The starting design was a 66-residue helical minibinder, modelled against a ribonuclease from Verrucomicrobiota.

Target sequence: MSNPARIVLLADFDREYLGGRSFVLGIDEAGRGALAGPVCAGAVAVSAGLYSSVAALSSLRVLNDSKQLSREARESVYGELEKLKAAGLLDFEAAFAEVAEIEKLNILAATQIAMARAAGALNARLGLNLARAGAAATLFGESPLDISKAQVIIDGREMKKFPYAHMAAVKGDARSLAVAAASVVAKVSRDRLMEALAPKYPRFGFEKHKGYGTAAHLQSLMLFGPTPEHRKSFLKKLRPDEFSGIAEQGTLF

Starting binder sequence: DEEENREILEEMARLFRRGMQEGSREAFRELLALAQENPEVFEEFAREFMELLEEEDEEEEEEEDQ

Predicted complex (target, then binder):
């Protein structure tokens, strides 16, 4: 079960970056490492008022264990996010970049497009006036960021082609309430999409592995060949003489 | 034998690339046979493959894994 003190720590991380703003906007993705299907971004704009609500924080206490959440637990947390959205304490959005976009560009660029779509939807819907990337990077928390209604936090490293100013938080889903919530939005939304896709390709097991490269998925590929949902751009990372792990030769571009 | 397993993993990767990129049914057939002969190595191939795909963004964005 989750530790109640941990939800307070997640909230305190976000509160440190509010700076008088109305929201913290957390962003995360799901499906970046999959062999098939779109990549998804989740974005959650958490209101300043949510961090002061004992009831709201209690309803989200399970976020302390987001990496260990079962499917049922993730769906339950998603249901709590919907209730909090209805109460006006947060808003959230999921957005996708399709396989064709991943193939035209690359997975990193497609992920940033999905993130921009999700953040852009919240920016417009909530009137956040998000600061543009680069214009205030060296002045963070001062000039243009002072008129933005939200501090943007993205899981992981800086997203250099993302259009808005943001803070990167390594392992942000374990540190930030908004990013942890965004990770659930991204994961639930992508899982639902892959489950809906599964009947179209019944021999691939998309309802189980969600398009990831499990041994079962690779076996289906060997038996039946790729579908239109399969990404092929990752093959440039697959160099036989550099395959890593036990091989000792590594796998890099 | 660790050296032998490394060679098998490299061959699995080569065959997978040919099957996916060139549409070679023969490559996939060979890969299936190799996987059936070496099930534990194939499980490792799948695991390494997933790790490789998870590393893509970190390498392009790397301040290195700090």
């Amino acid at each position: 079960m989750s530790n109640p003190a941990r939800i307070v720590l997640l909230a305190d991380f976000d509160r440190e970056y509010l700076g008088g703003r109305s929201f913290v906007l957390g962003i995360d993705e799901a499906g970046r490492g999959a062999l098939a299907g779109p990549v998804c971004a989740g974005a959650v704009a958490v209101s300043a008022g949510l961090y002061s609500s004992v009831a709201a924080l209690s309803s989200l206490r399970v976020l302390n264990d987001s990496k260990q959440l079962s499917r049922e637990a993730r769906e339950s947390v998603y249901g709590e996010l919907e209730k909090l959205k209805a109460a006006g304490l947060l808003d959230f959005e999921a957005a996708f970049a399709e396989v064709a976009e991943i193939e035209k560009l690359n997975i990193l660029a497609a992920t940033q497009i999905a993130m921009a779509r999700a953040a852009g939807a919240l920016n417009a819907r909530l009137g956040l006036n998000l600061a543009r990337a680069g214009a205030a990077a060296t002045l963070f928390g001062e000039s243009p960021l002072d008129i933005s209604k939200a501090q943007v936090i993205i899981d992981g490293r800086e997203m250099k082609k993302f259009p808005y100013a943001h803070m990167a938080a390594v392992k942000g889903d374990a540190r930030s309430l908004a990013v942890a919530a965004a990770s659930v939005v991204a994961k639930v939304s992508r899982d639902r999409l892959m489950e809906a896709l599964a009947p179209k390709y019944p021999r691939f097991g998309f309802e189980k592995h969600k398009g990831y490269g499990t041994a079962a998925h690779l076996q289906s590929l060997m038996l039946f060949g790729p579908t239109p949902e399969h990404r092929k751009s990752f093959l440039k990372k697959l160099r036989p003489d550099e395959f890593s792990g036990i091989a000792e030769q590594g796998t890099l571009f | 034998d660790e050296e032998e397993n490394r060679e098998i993993l490299e061959e699995m990767a080569r065959l997978f690339r040919r099957g996916m990129q060139e549409g070679s049914r023969e490559a996939f057939r060979e890969l299936l046979a190799l996987a059936q002969e070496n099930p534990e190595v194939f499980e490792e191939f799948a695991r390494e493959f997933m790790e490789l795909l998870e590393e893509e963004d970190e390498e392009e964005e790397e301040e290195e894994d700090q």

All structures and binding outcomes here were computed, not measured.

The binder laid three helices over a largely hydrophobic surface. On helix 1, its Phe16 and Met20 met target Leu221 and Leu235. On helix 2, Phe28, Leu31 and Leu32 surrounded target Met222. On helix 3, Phe42, Phe45 and Phe49 gathered around target Leu218, and in the following loop Asp57 formed a salt bridge with target Arg32. This design served as the current lead until a mutant improved on it.

The predicted effect of p.Met20Gln on binding was strongly negative. Met20 had nestled against target Leu221, Pro226 and Leu235, whereas the mutant could not be placed reliably. Glutamine has a similar length to methionine, so the likely problem was a polar amide in a greasy patch.

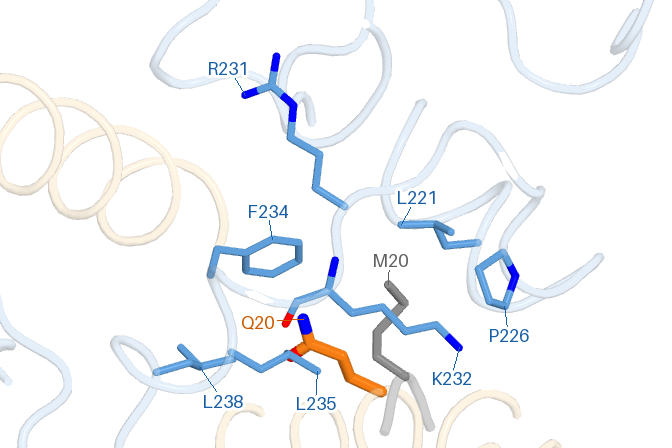
The p.Met20Gln mutant overlaid on the lead's pose, with the old side chain gray, the new one orange, and target residues including Leu221, Pro226 and Leu235 blue. Only one of the repeated predictions is pictured each time, with dashes for its possible hydrogen bonds; the text goes by what most predictions agree on, which may be fewer bonds.

With p.Phe28Arg in place, the binder was expected to bind about as well as the lead, which stayed. Phe28 had touched target Leu221 and Met222. In a shifted pose, arginine lost the former but kept the latter and hydrogen-bonded to its backbone, perhaps an even trade.

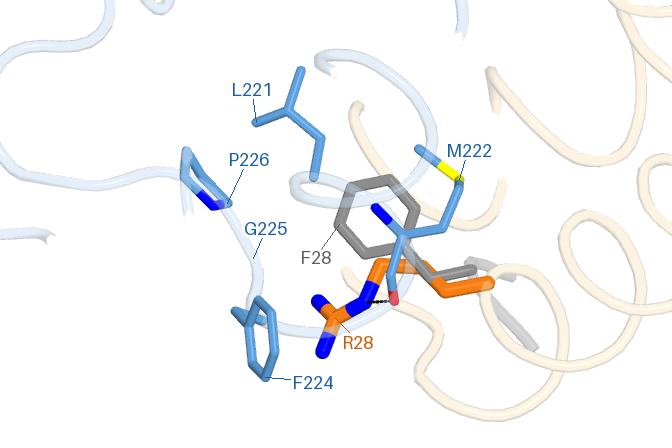
The p.Phe28Arg mutation beside target Leu221, Met222 and Pro226.

Once p.Gln21Phe/p.Glu61Tyr was introduced, the design became a much weaker binder in the prediction. Gln21 had rested on target Leu235, and Glu61, in helix 4, on target Leu108. No dependable pose emerged, leaving it unclear which aromatic ring was poorly tolerated.

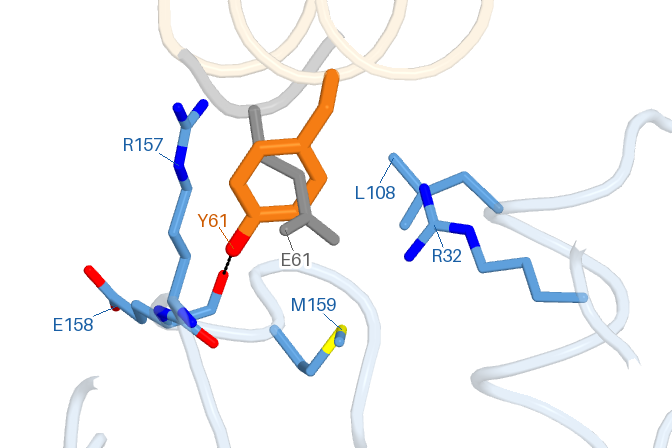
The p.Glu61Tyr mutation with target Arg32, Leu108 and Arg157.

The computed effect of p.Glu48Asn was a large loss of binding. Glu48, in helix 3, had leaned on target Phe243, but asparagine found no lasting partner, possibly because it was too short. Elsewhere, Arg17 lost its hydrogen bond to the backbone of target Leu235.

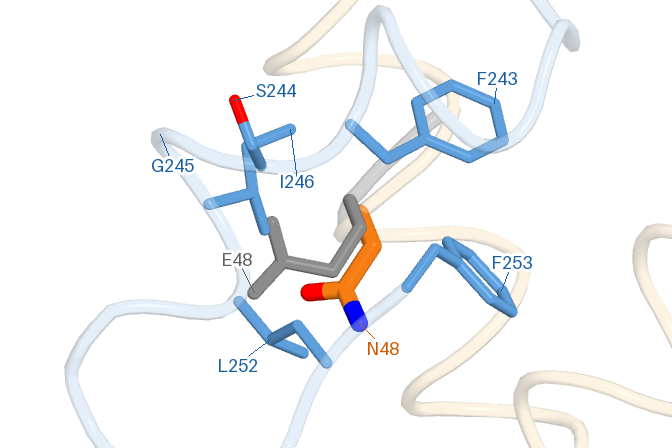
The p.Glu48Asn mutation near target Phe243, Ser244 and Ile246.

Carrying p.Met50Lys/p.Gln66Asp, the binder was predicted to bind much as before, and neither mutation was kept. Met50, in helix 3, had covered target Gly213 and Thr214, while lysine covered target Tyr212 and Gly213. Its long hydrocarbon stem plausibly stood in for methionine. Binder position 66 made no persistent contact in either form.

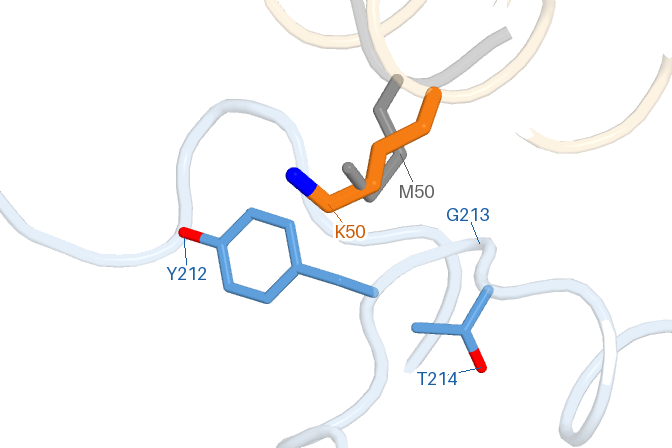
The p.Met50Lys mutation alongside target Tyr212, Gly213 and Thr214.

Introducing p.Arg14Ile/p.Glu56Asp made the modelled binding neither tighter nor weaker, so the lead was unchanged. In helix 1, isoleucine preserved arginine's packing against target Pro240, a contact that needs no charge. Binder loop position 56 had no stable partner before or after.

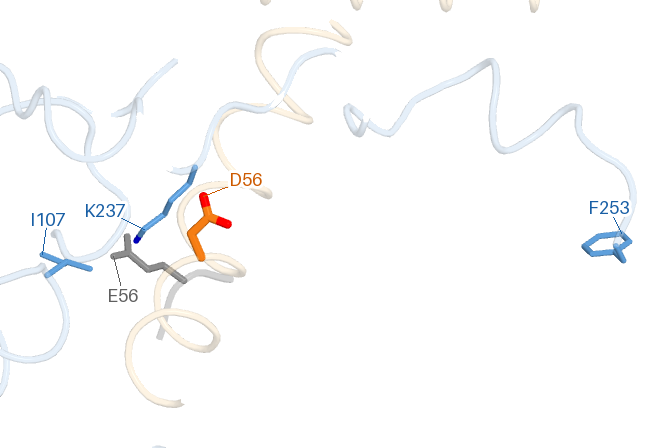
The p.Glu56Asp mutation with target Ile107, Lys237 and Phe253.

The effect of p.Glu43Gln/p.Asp57Gly was predicted to be sharply negative. Glu43 had only grazed target Ala215, and glutamine held no contact. Glycine gave up Asp57's packing on target Leu108 and its salt bridge to target Arg32, which paired with the binder's Glu61 instead. A looser loop may have been costly, although neither mutation was tested alone.

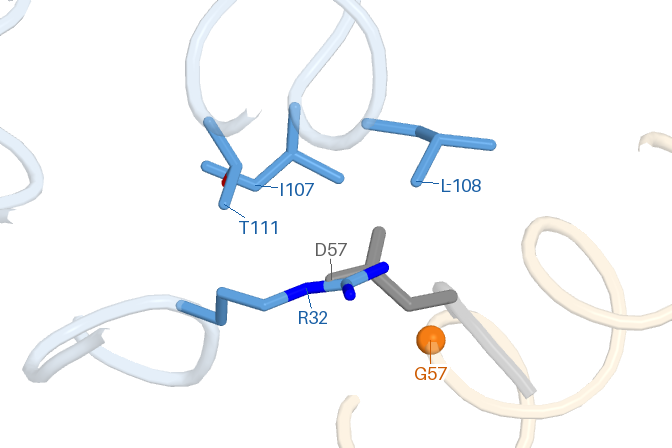
The p.Asp57Gly mutation near target Arg32 and Leu108.

With p.Leu32Lys/p.Asp65Ala in place, the binder was expected to bind far worse. Leu32 had packed against target Met222, while Asp65 had no regular partner. The mutant's placement was uncertain, so a penalty for putting charge beside that methionine remained only a plausible explanation.

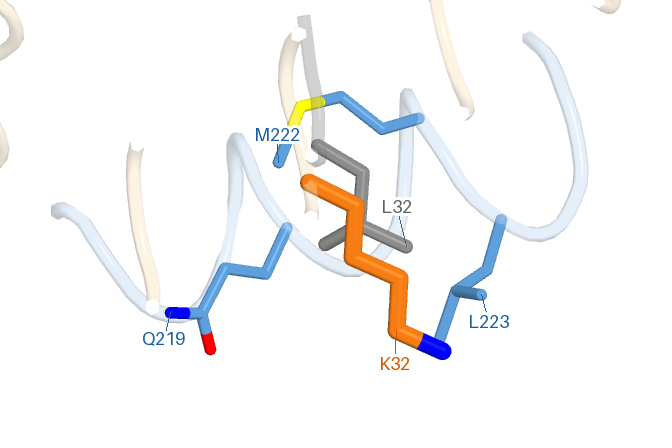
The p.Leu32Lys mutation with target Gln219, Met222 and Leu223.

Once p.Arg6Ile/p.Glu60Phe was introduced, predicted binding became much weaker. Arg6 had brushed target Ile246 and Glu248, and Glu60 target Asn106 and Leu108. The pose shifted, bringing Ile6 against target Ser244 and Ala247, and Phe60 against target Lys237. These added contacts did not explain the loss.

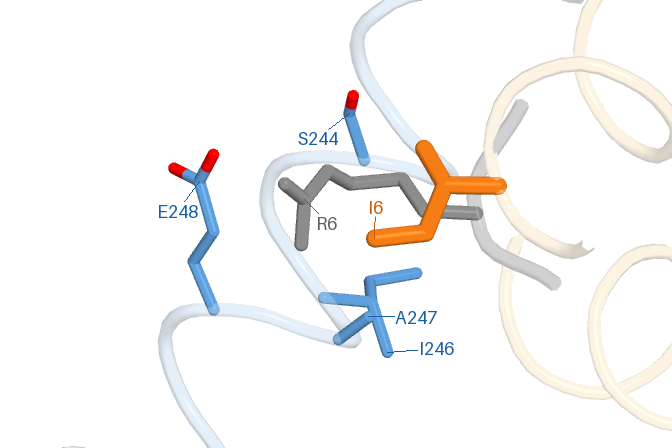
The p.Arg6Ile mutation near target Ser244, Ile246, Ala247 and Glu248.

The modelled effect of p.Arg25Ile was strongly negative. Arg25, in helix 2, had no sustained contact with the target, yet the mutant lacked a trustworthy pose. The contacts offered no reason, though an effect on the binder's own fold was conceivable.

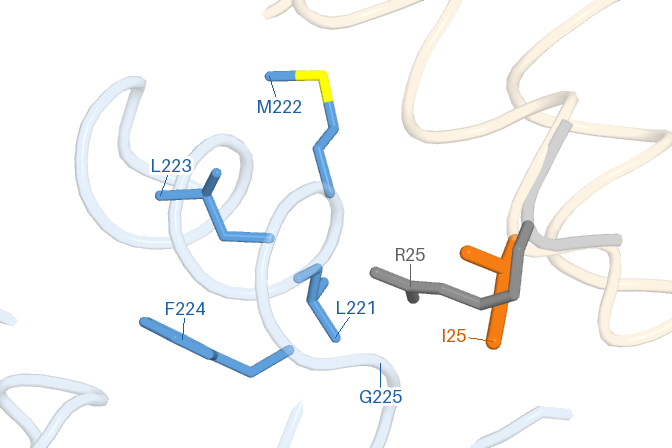
The p.Arg25Ile mutant overlaid on the lead's pose, with target Leu221 through Gly225.

Bearing p.Phe42Trp/p.Phe45Leu, the binder was predicted to bind far more weakly. Both phenylalanines had pressed on target Leu218, and in the mutant's different pose neither replacement did. Trp42 hydrogen-bonded to target Gln219 and the backbone of target Ala215, while Leu45 also let go of target Phe243. The new polar bonds apparently could not replace the aromatic packing.

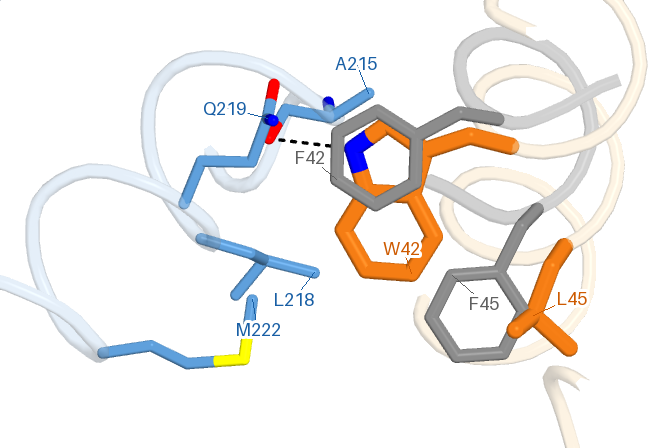
The p.Phe42Trp/p.Phe45Leu mutations, with the old binder overlaid on the new pose near target Ala215, Leu218, Gln219 and Met222.

Once p.Leu32Tyr/p.Glu48Lys was introduced, the design became a tighter predicted binder and the current lead. Tyr32 kept leucine's contact with target Met222 and extended to target Leu223. Lys48 still lay on target Phe243 and added hydrogen bonds to the backbone of target Ser244 and Ile246. Unlike the short asparagine tried earlier, lysine could plausibly span the ring and reach carbonyls beyond it. Arg14 also gained a salt bridge to target Asp241. Neither mutation could be credited alone, and both were carried forward.

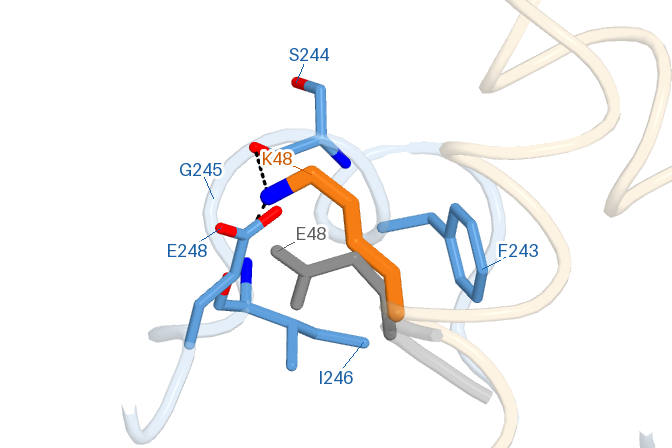
The p.Glu48Lys mutation beside target Phe243, Ser244 and Ile246.

The computed effect of p.Arg14Glu/p.Met50Arg on this lead was heavily negative. Glu14 still touched target Pro240 but lost the salt bridge to target Asp241, as expected of a charge reversal. Arg50 stayed on target Gly213, adding a backbone hydrogen bond but losing target Phe253, and the pose shifted. The broken charge pair may have contributed.

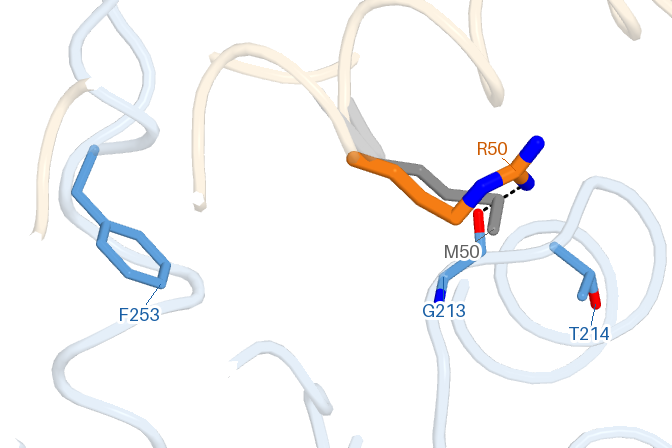
The p.Met50Arg mutation with target Gly213, Thr214 and Phe253.

With p.Leu52Ile in place, the binder was expected to bind worse. Leu52, in helix 3, had contacted target Lys237, Leu238 and Ile246, with a backbone hydrogen bond to that lysine. Isoleucine touched target Lys237 and Phe243 without the bond, and Arg14's salt bridge disappeared. Branching closer to the backbone probably fitted this site less well.

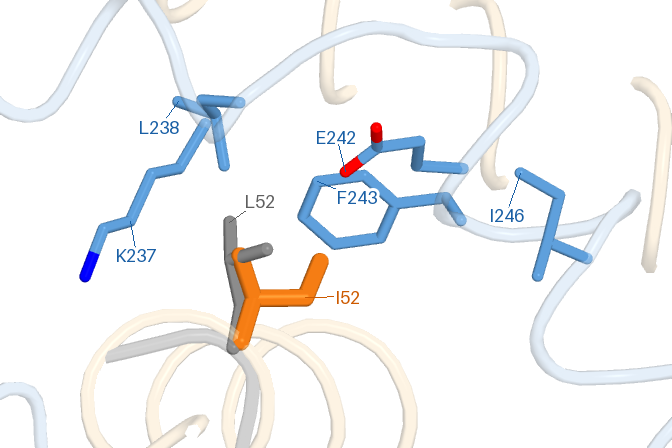
The p.Leu52Ile mutation among target Lys237, Leu238, Phe243 and Ile246.

Introducing p.Phe28Arg/p.Glu55Ile made the design a weaker binder in the model. Arg28 again kept the packing on target Met222 and bonded to its backbone, while Ile55 lost the loop's backbone hydrogen bond to target Lys237. The pose shifted, parting Glu10 from target Pro240 and Asp241. Since p.Phe28Arg had been neutral on the earlier lead, suspicion fell tentatively on Ile55.

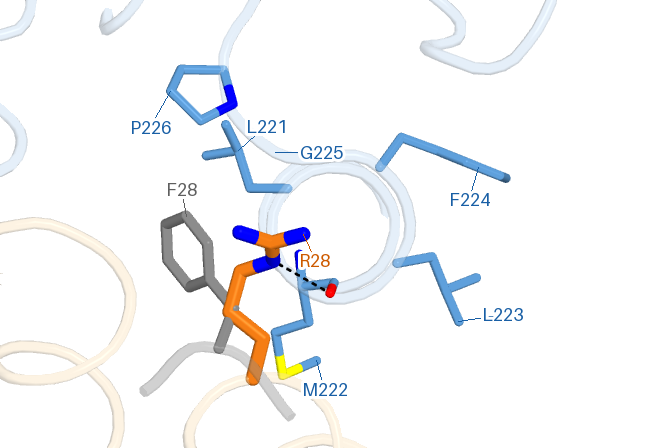
The p.Phe28Arg mutation beside target Leu221 through Pro226.

The predicted effect of p.Gln21Leu on binding was positive, and this mutant became the current lead. Leucine retained glutamine's contact with target Leu235 and added target Lys232. Along the same helix, Ala13 regained target Leu238 and Phe16 regained target Leu235. A modest aliphatic side chain probably suited the target's leucine and lysine stem better than an amide did. The bulkier phenylalanine had fared poorly here, though only alongside another mutation.

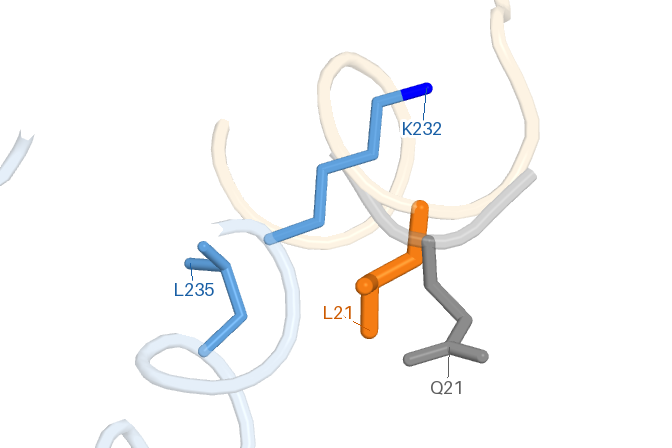
The p.Gln21Leu mutation with target Lys232 and Leu235.

With p.Ala46Leu/p.Met50Tyr added, the binder was expected to bind far worse. Leu46 extended alanine's contact with target Ala215 to target Leu218. Tyr50 hydrogen-bonded to the backbone of target Gly213 and Thr214 but left target Tyr212. Farther away, Ala13, Arg17 and Tyr32 lost packing, suggesting that extra bulk on helix 3 disturbed the seating of the other helices.

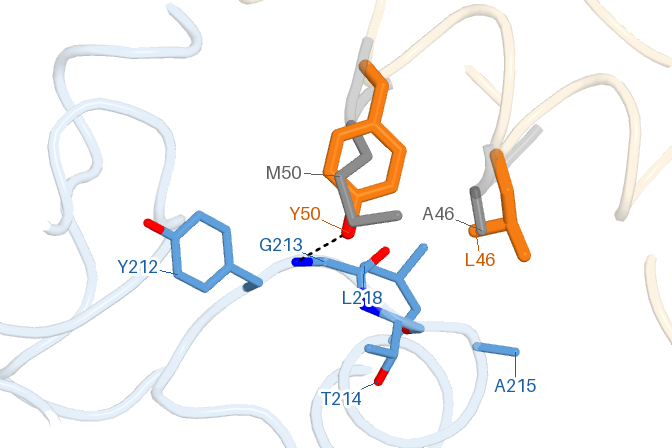
The p.Ala46Leu/p.Met50Tyr mutations near target Tyr212, Gly213, Ala215 and Leu218.

The best design overall was p.Gln21Leu/p.Leu32Tyr/p.Glu48Lys, which had a confidently modelled interface and was predicted to bind far better than the start.

Final binder sequence: DEEENREILEEMARLFRRGMLEGSREAFRELYALAQENPEVFEEFARKFMELLEEEDEEEEEEEDQ

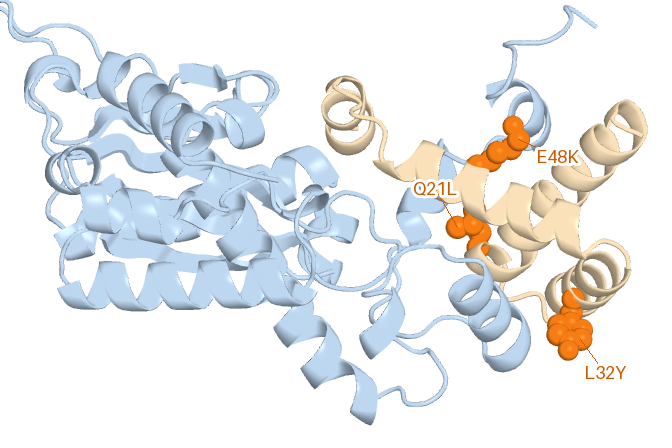
The whole final complex, with the target pale blue, the binder pale orange, and the binder's Leu21, Tyr32 and Lys48 as orange spheres.

Against this target, the predictions favored a hydrophobic core of binder Phe16, Met20, Phe42, Phe45 and Phe49 over target Leu218, Leu221, Leu235, Leu238 and Phe243. Around it, they favored leucine at binder positions 21 and 52 and, as a pair, tyrosine at 32 with a long lysine at 48. The lysine's packing on target Phe243 persisted in the final model, although its hydrogen bonds did not. Arg17 supplied bonds to the target backbone, and Arg14 complemented target Asp241. Binder positions 28 and 50 tolerated long, positively charged side chains in the starting design.

The predictions disfavored a polar amide at binder position 20, a short one at 48, and isoleucine at 25 or 52. Paired mutations also cautioned, less directly, against an acid at 14, charge at 32, glycine at 57, replacing the phenylalanines at 42 and 45, or enlarging 46 and 50 together.